Side-chain changes in a nanobody against a bacterial hexapeptide repeat protein

The target is a transferase hexapeptide repeat protein from Bacillota. Its site combines a helical region, strand residues and several loops.

Target sequence: MCNYDNVILDIAPVTIGNHCMLATHVQIYSAYHPLDPAGREAFIGLGKPVTLGDDVWVGGGSVILPGVTLGNNVIVGANSTVTKSFGDNVIIAGNPARILRENPNKFQK

Starting nanobody: QVQLVESGGGVVQAGGSLRLSCAASGSDPIYIVMAWYRQAPGNVRRLVAAINALDGDTNYEDSVRGRFTISRDNAENTVSLQMNSLKPEDTAIYYCNVLFLNLQRRKLESSWGQGTQVTVSS

Backbone model:
Amino acid sequence: MCNYDNVILDIAPVTIGNHCMLATHVQIYSAYHPLDPAGREAFIGLGKPVTLGDDVWVGGGSVILPGVTLGNNVIVGANSTVTKSFGDNVIIAGNPARILRENPNKFQK
Amino acid sequence: QVQLVESGGGVVQAGGSLRLSCAASGSDPIYIVMAWYRQAPGNVRRLVAAINALDGDTNYEDSVRGRFTISRDNAENTVSLQMNSLKPEDTAIYYCNVLFLNLQRRKLESSWGQGTQVTVSS
Repeated sequence: MCNYDNVILDIAPVTIGNHCMLATHVQIYSAYHPLDPAGREAFIGLGKPVTLGDDVWVGGGSVILPGVTLGNNVIVGANSTVTKSFGDNVIIAGNPARILRENPNKFQK
Repeated sequence: QVQLVESGGGVVQAGGSLRLSCAASGSDPIYIVMAWYRQAPGNVRRLVAAINALDGDTNYEDSVRGRFTISRDNAENTVSLQMNSLKPEDTAIYYCNVLFLNLQRRKLESSWGQGTQVTVSS
């Protein structure tokens, strides 16, 4: 489920699992959509897929950068920047995002 | 705001080497791509080499592959270009470029350096 005003820039694949929620103004970049041709050329060559597993909730204003894989049952706090991959069952936040605590697994199907 | 300062340009004989350096500074950006471009007289600015600041993957223009090496010093936010086996056609102004997330605006932005001249004589 995506709310309005989300930005997905997907020159490389962006895969989102089941039962995910993206709050408003979430940005997912698998590549850069640059303002100038020179910047675009550099970034397109370095694009990386983004994968969100099942039951991922991404808080508003958060940014997910190229090459990130989030596992299942992950909460990303609001206004966070996800620069690396995280496994299952975590709550992450910050700029850059770090694990705050485990996310109790309430439902996996 | 990200400011870039290039150094290391100069005049060198064909077959020689130079190392360019670019120091990036600013209020807590998240760097995504750091790159070197060059502009020869009468030509447009073209990518030479880029490095993904998050995972270290690199990309090179075909004409420099195997001769130039881009690298990043994570601790000092410095990107370097080691240029070996230089040829006269490598003569250009070399520009540092960074793509970064501006945390205040939550937006991807880029900055350019002022350029450093590299001249390779026959």

All structures and outcomes here come from computation, not laboratory measurement. Numbering is sequential along each chain and follows no antibody scheme. Residues belong to the nanobody unless marked as the target's. Each step alters the template, meaning the best design so far.

1. Q: Does I51S with R106Y exceed, retain or fall short of the template's predicted binding? A: It falls short, and no reliable pose emerges. I51 in CDR2 only grazes target L46, but R106 in CDR3 hydrogen-bonds to target Q27, G61, S80, T81 and N95. A rigid tyrosine may be unable to replace that network, though either change could be responsible. Neither is kept.

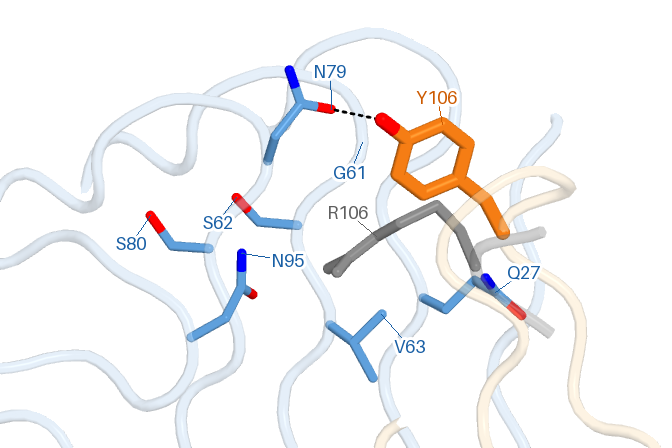
R106Y near target Q27, G61, N79, S80 and N95, with the old side chain gray, the new one orange and target residues blue. Throughout, dashed lines are the polar contacts of just the one model drawn; the description keeps to bonds found in a majority of the models.

2. Q: Would I32L with N59W loosen the modelled grip? A: No, it tightens, and both are kept. In CDR1, L32 preserves isoleucine's contact with target L65 and adds target Y32. In CDR2, N59 skims target G45 and L46, whereas W59 rests on target A42. Framework L47 also reaches target G39. Broader nonpolar packing plausibly helps, but the changes cannot be credited separately.

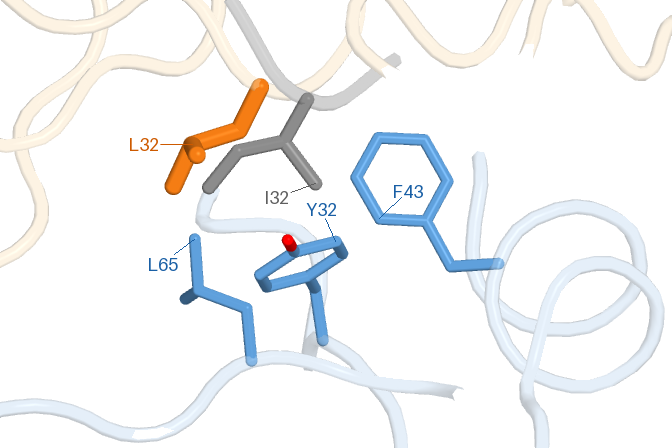
I32L with target Y32, F43 and L65.

3. Q: Is P29V expected to beat the template? A: Most likely, yes, and it is carried forward. Neither side chain at this CDR1 position touches the target consistently, so contacts do not explain the gain. Removing proline's backbone constraint might let the loop settle differently.

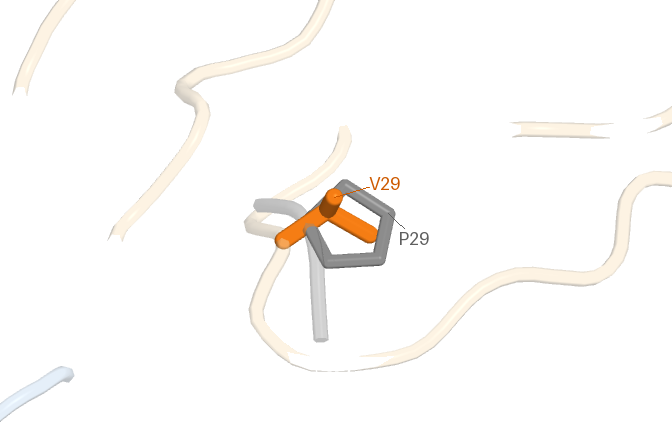
P29V, with no target residue near enough to draw.

4. Q: How does L103T compare in predicted binding? A: It is about even, so the template stands. Both side chains lie against target N95, and I30 picks up target T83. This CDR3 contact seems not to need leucine's bulk.

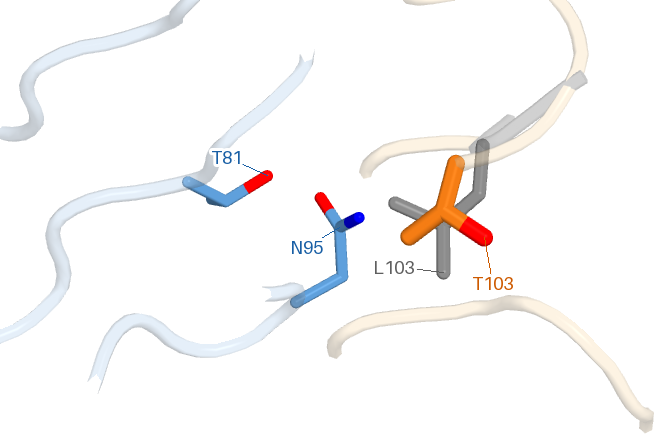
L103T with target T81 and N95.

5. Q: Would combining N52A, L103T and R106K weaken the computed hold? A: No, it strengthens, and all are kept. N52 in CDR2 brushes target L46, while A52 nestles against target Y32 and L46. T103 stays on target N95. K106 gives up arginine's hydrogen bonds to target G61, S80 and T81, but keeps those to target Q27 and N95, bonds to the backbone of target N79 and meets target V63. Nearby, L108 gains target H33 and L99 loses target Y32. Since L103T alone is neutral, the benefit probably comes from alanine's fit in a nonpolar spot, lysine's new arrangement, or both.

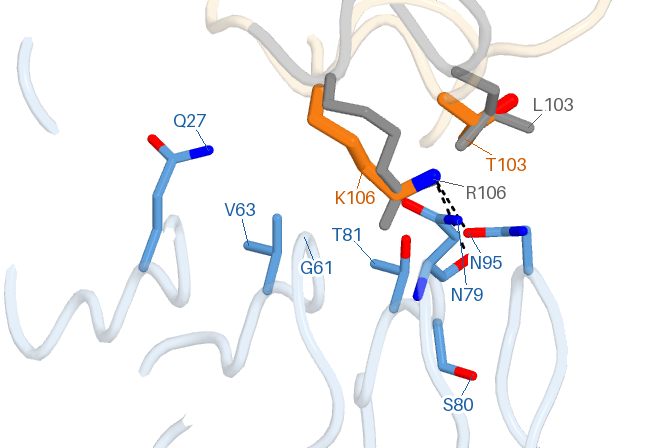
R106K and L103T with target Q27, V63, N79, T81 and N95.

6. Q: Would I30V, A52Y and L101Y together outdo the template in prediction? A: No, they fall far short and are dropped. In CDR1, V30 loses target T81 and P96 while gaining target L65. Y52 leaves target Y32, hydrogen-bonds to the backbone of target L46 and reaches target K48. In CDR3, Y101 adds target L65 to leucine's contacts. Meanwhile, L32 loses target L65, and V33 loses target F43 and L46. The new rings may displace existing packing, though no change is isolated.

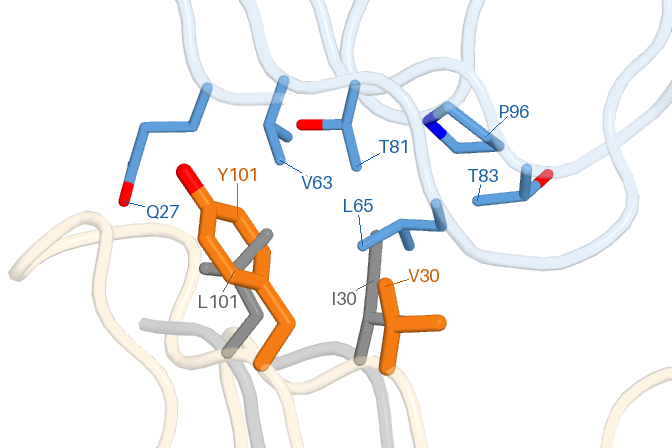
L101Y and I30V with target V63, L65, T81, T83 and P96.

7. Q: Does L108M raise, preserve or lower predicted binding? A: It raises it and joins the template. Leucine at this CDR3 position contacts target Y29 and H33, and methionine adds target Y32. Its longer, flexible chain probably fits better among these aromatic rings.

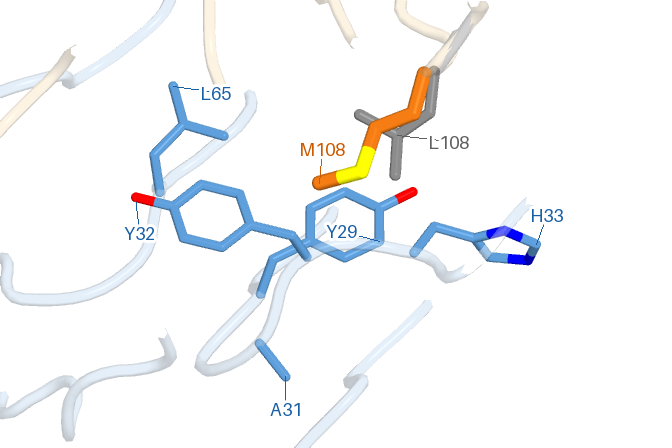
L108M with target Y29, Y32 and H33.

8. Q: Would L101M cost the nanobody any modelled grip? A: No, the grip stays about the same, and L101 remains. Leucine sits firmly on target V63 and T81, whereas methionine only brushes these and target Y29 and L65. L54 also gains target T83. Wider but lighter contact appears to be an even trade.

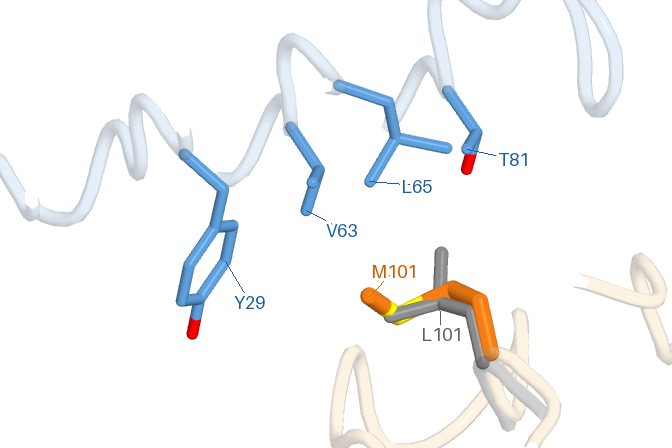
L101M with target Y29, V63, L65 and T81.

9. Q: Is a variant with I30M, V33A and L54G predicted to surpass the template? A: No, it is far worse, lacks a dependable pose and is discarded. In the template, I30 covers target T81, T83 and P96, V33 in CDR1 meets target Y32, F43 and L46, and L54 in CDR2 leans on target L65. Alanine and glycine remove nonpolar surface, a plausible cause, but methionine's part is unknown.

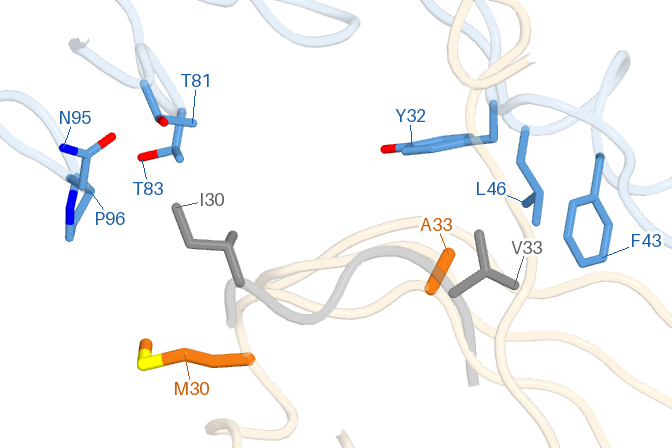
I30M and V33A, laid onto the earlier design's pose, with target Y32, F43, L46, T81, T83 and P96.

10. Q: Where does A52P with S110Q stand in predicted binding? A: Far below the template, with no trustworthy pose, so neither is kept. A52 lies against target Y32 and L46, while S110 in CDR3 hardly reaches target L35. Proline could distort CDR2 at a close contact, though glutamine is not ruled out.

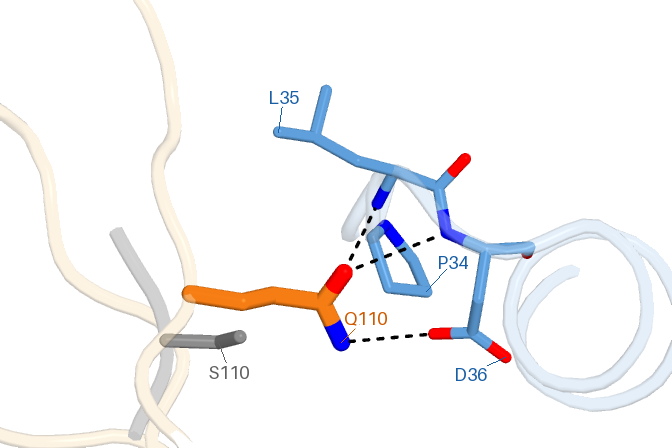
S110Q with target P34, L35 and D36.

11. Q: Would A52W loosen the computed grip? A: Yes, greatly, so A52 stays. Tryptophan retains target Y32 and L46 and adds target K48, but V33 loses target L46, L54 loses target L65 and I30 loses target P96. As with tyrosine in step 6, a large ring here seems to push neighbours off their partners.

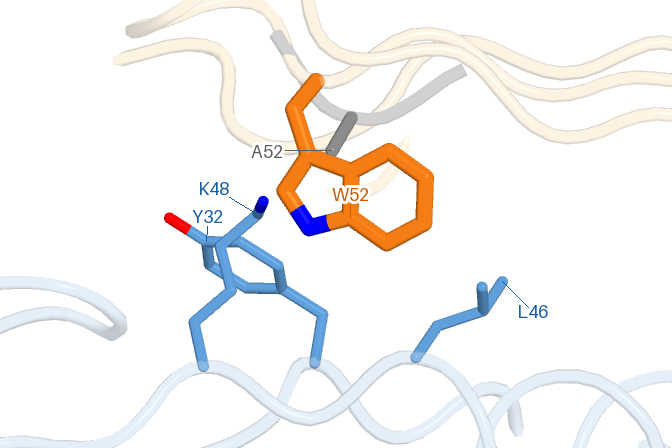
A52W with target Y32, L46 and K48.

12. Q: Is the reversal T103L expected to beat the template? A: Probably not; they are even, and T103 stays. Either residue touches target N95, although with leucine K106 no longer rests against target N79. This agrees with step 4.

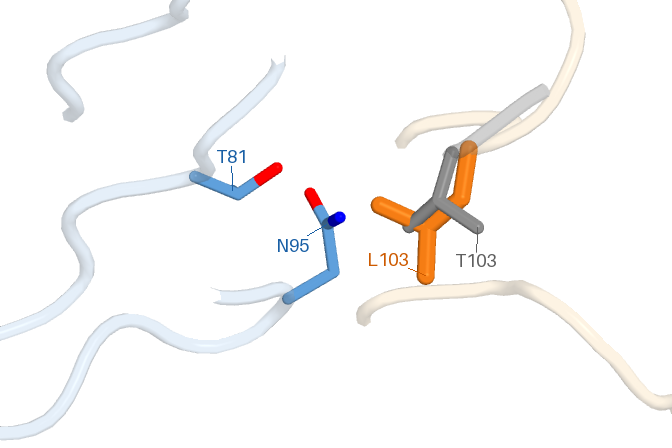
T103L with target T81 and N95.

13. Q: Does V33T exceed, match or trail the template's predicted binding? A: It trails badly, yields no reliable pose and is dropped. Threonine has nearly valine's shape but swaps a methyl for a hydroxyl. Among target Y32, F43 and L46, that polar group would probably shed water without finding a good partner.

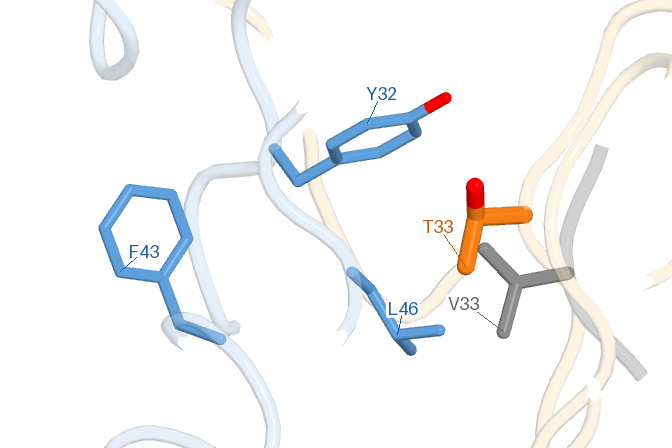
V33T with target Y32, F43 and L46.

14. Q: Would E109Y weaken the modelled hold? A: No, it is essentially unchanged, and the template stands. E109 in CDR3 grazes target L35, and tyrosine makes no lasting contact, though L54 gains target T83. The position seems peripheral.

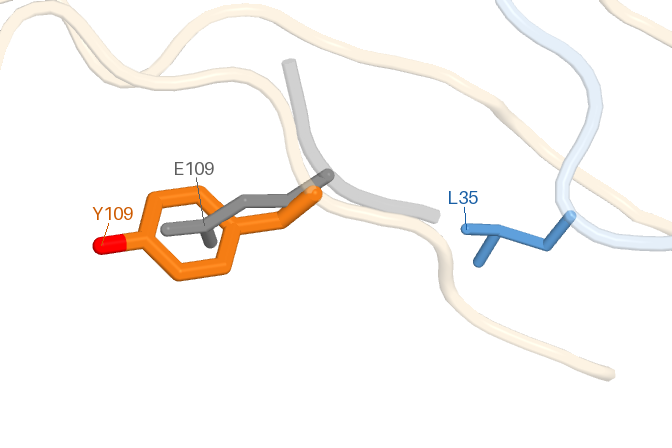
E109Y with target L35.

15. Q: Are I30K, V33Y and K106N together predicted to improve on the template? A: No, they do far worse, give no credible pose and are discarded. Lysine brings charge to I30's contact with target T81, T83 and P96. Tyrosine may crowd V33's place among target Y32, F43 and L46. Asparagine may be too short for K106's bonds to target N79 and N95. Any of these could be responsible.

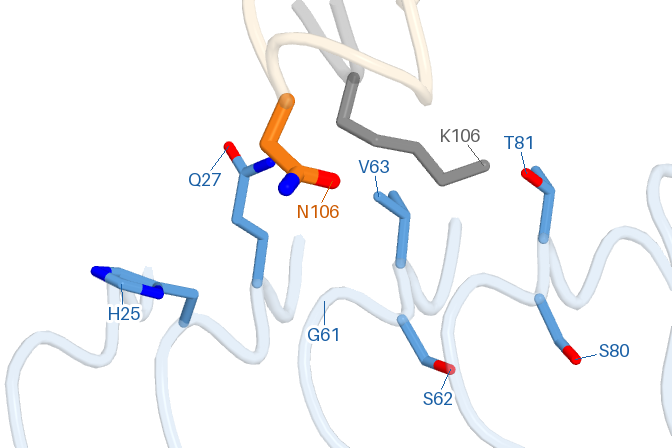
K106N, laid onto the earlier design's pose, with target Q27, G61, V63, S80 and T81.

16. Q: How does L54T fare in predicted binding? A: It falls far short, so L54 stays. Threonine forms a hydrogen bond to target Y32 but abandons target L65, while L47 and D57 gain target F43 and L46, respectively. The polar bond apparently cannot repay the lost hydrophobic contact, which glycine in step 9 could not supply either.

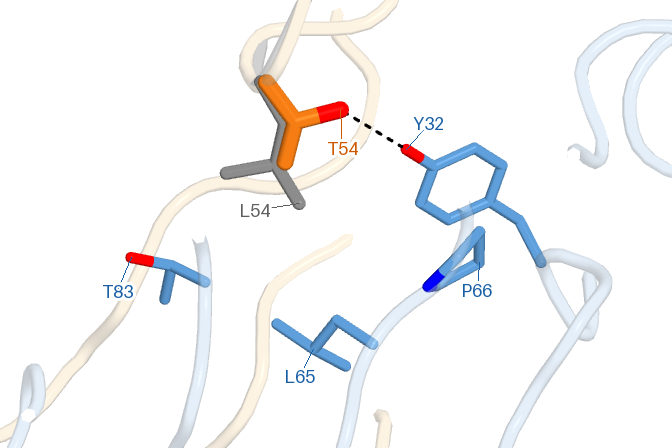
L54T with target Y32, L65, P66 and T83.

The best design is the template from step 7, carrying P29V, I32L, N52A, N59W, L103T, R106K and L108M. Its modelled interface is confident, and its predicted binding is far better than the start's.

Final nanobody: QVQLVESGGGVVQAGGSLRLSCAASGSDVIYLVMAWYRQAPGNVRRLVAAIAALDGDTWYEDSVRGRFTISRDNAENTVSLQMNSLKPEDTAIYYCNVLFLNTQRKKMESSWGQGTQVTVSS

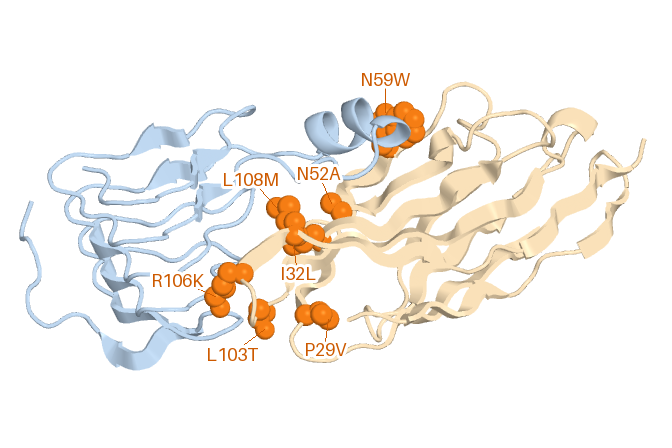
The final complex, with the target pale blue, the nanobody pale orange and side chains that differ from the start as orange spheres.

The predictions favor nonpolar side chains sized to the surface around target Y32, F43, L46 and L65: valine at nanobody position 33, a small residue at 52 and leucine at 54. They also favor flexible methionine at 108 among the target's aromatic rings, valine over proline at 29, and L32 and W59 as a pair.

Toward target T81 and N95, the best models use I30, leucine or methionine at 101, and a long hydrogen-bond donor at 106. D55 and D57 form salt bridges with target K48, though neither is varied. Positions 103 and 109 tolerate the changes tried.

The predictions argue against threonine at 33 or 54 and large rings at 52, even where these add a contact. With less certainty, because they appear only in combinations, they also disfavor shrinking or enlarging 33, glycine at 54, proline at 52, and tyrosine or asparagine at 106.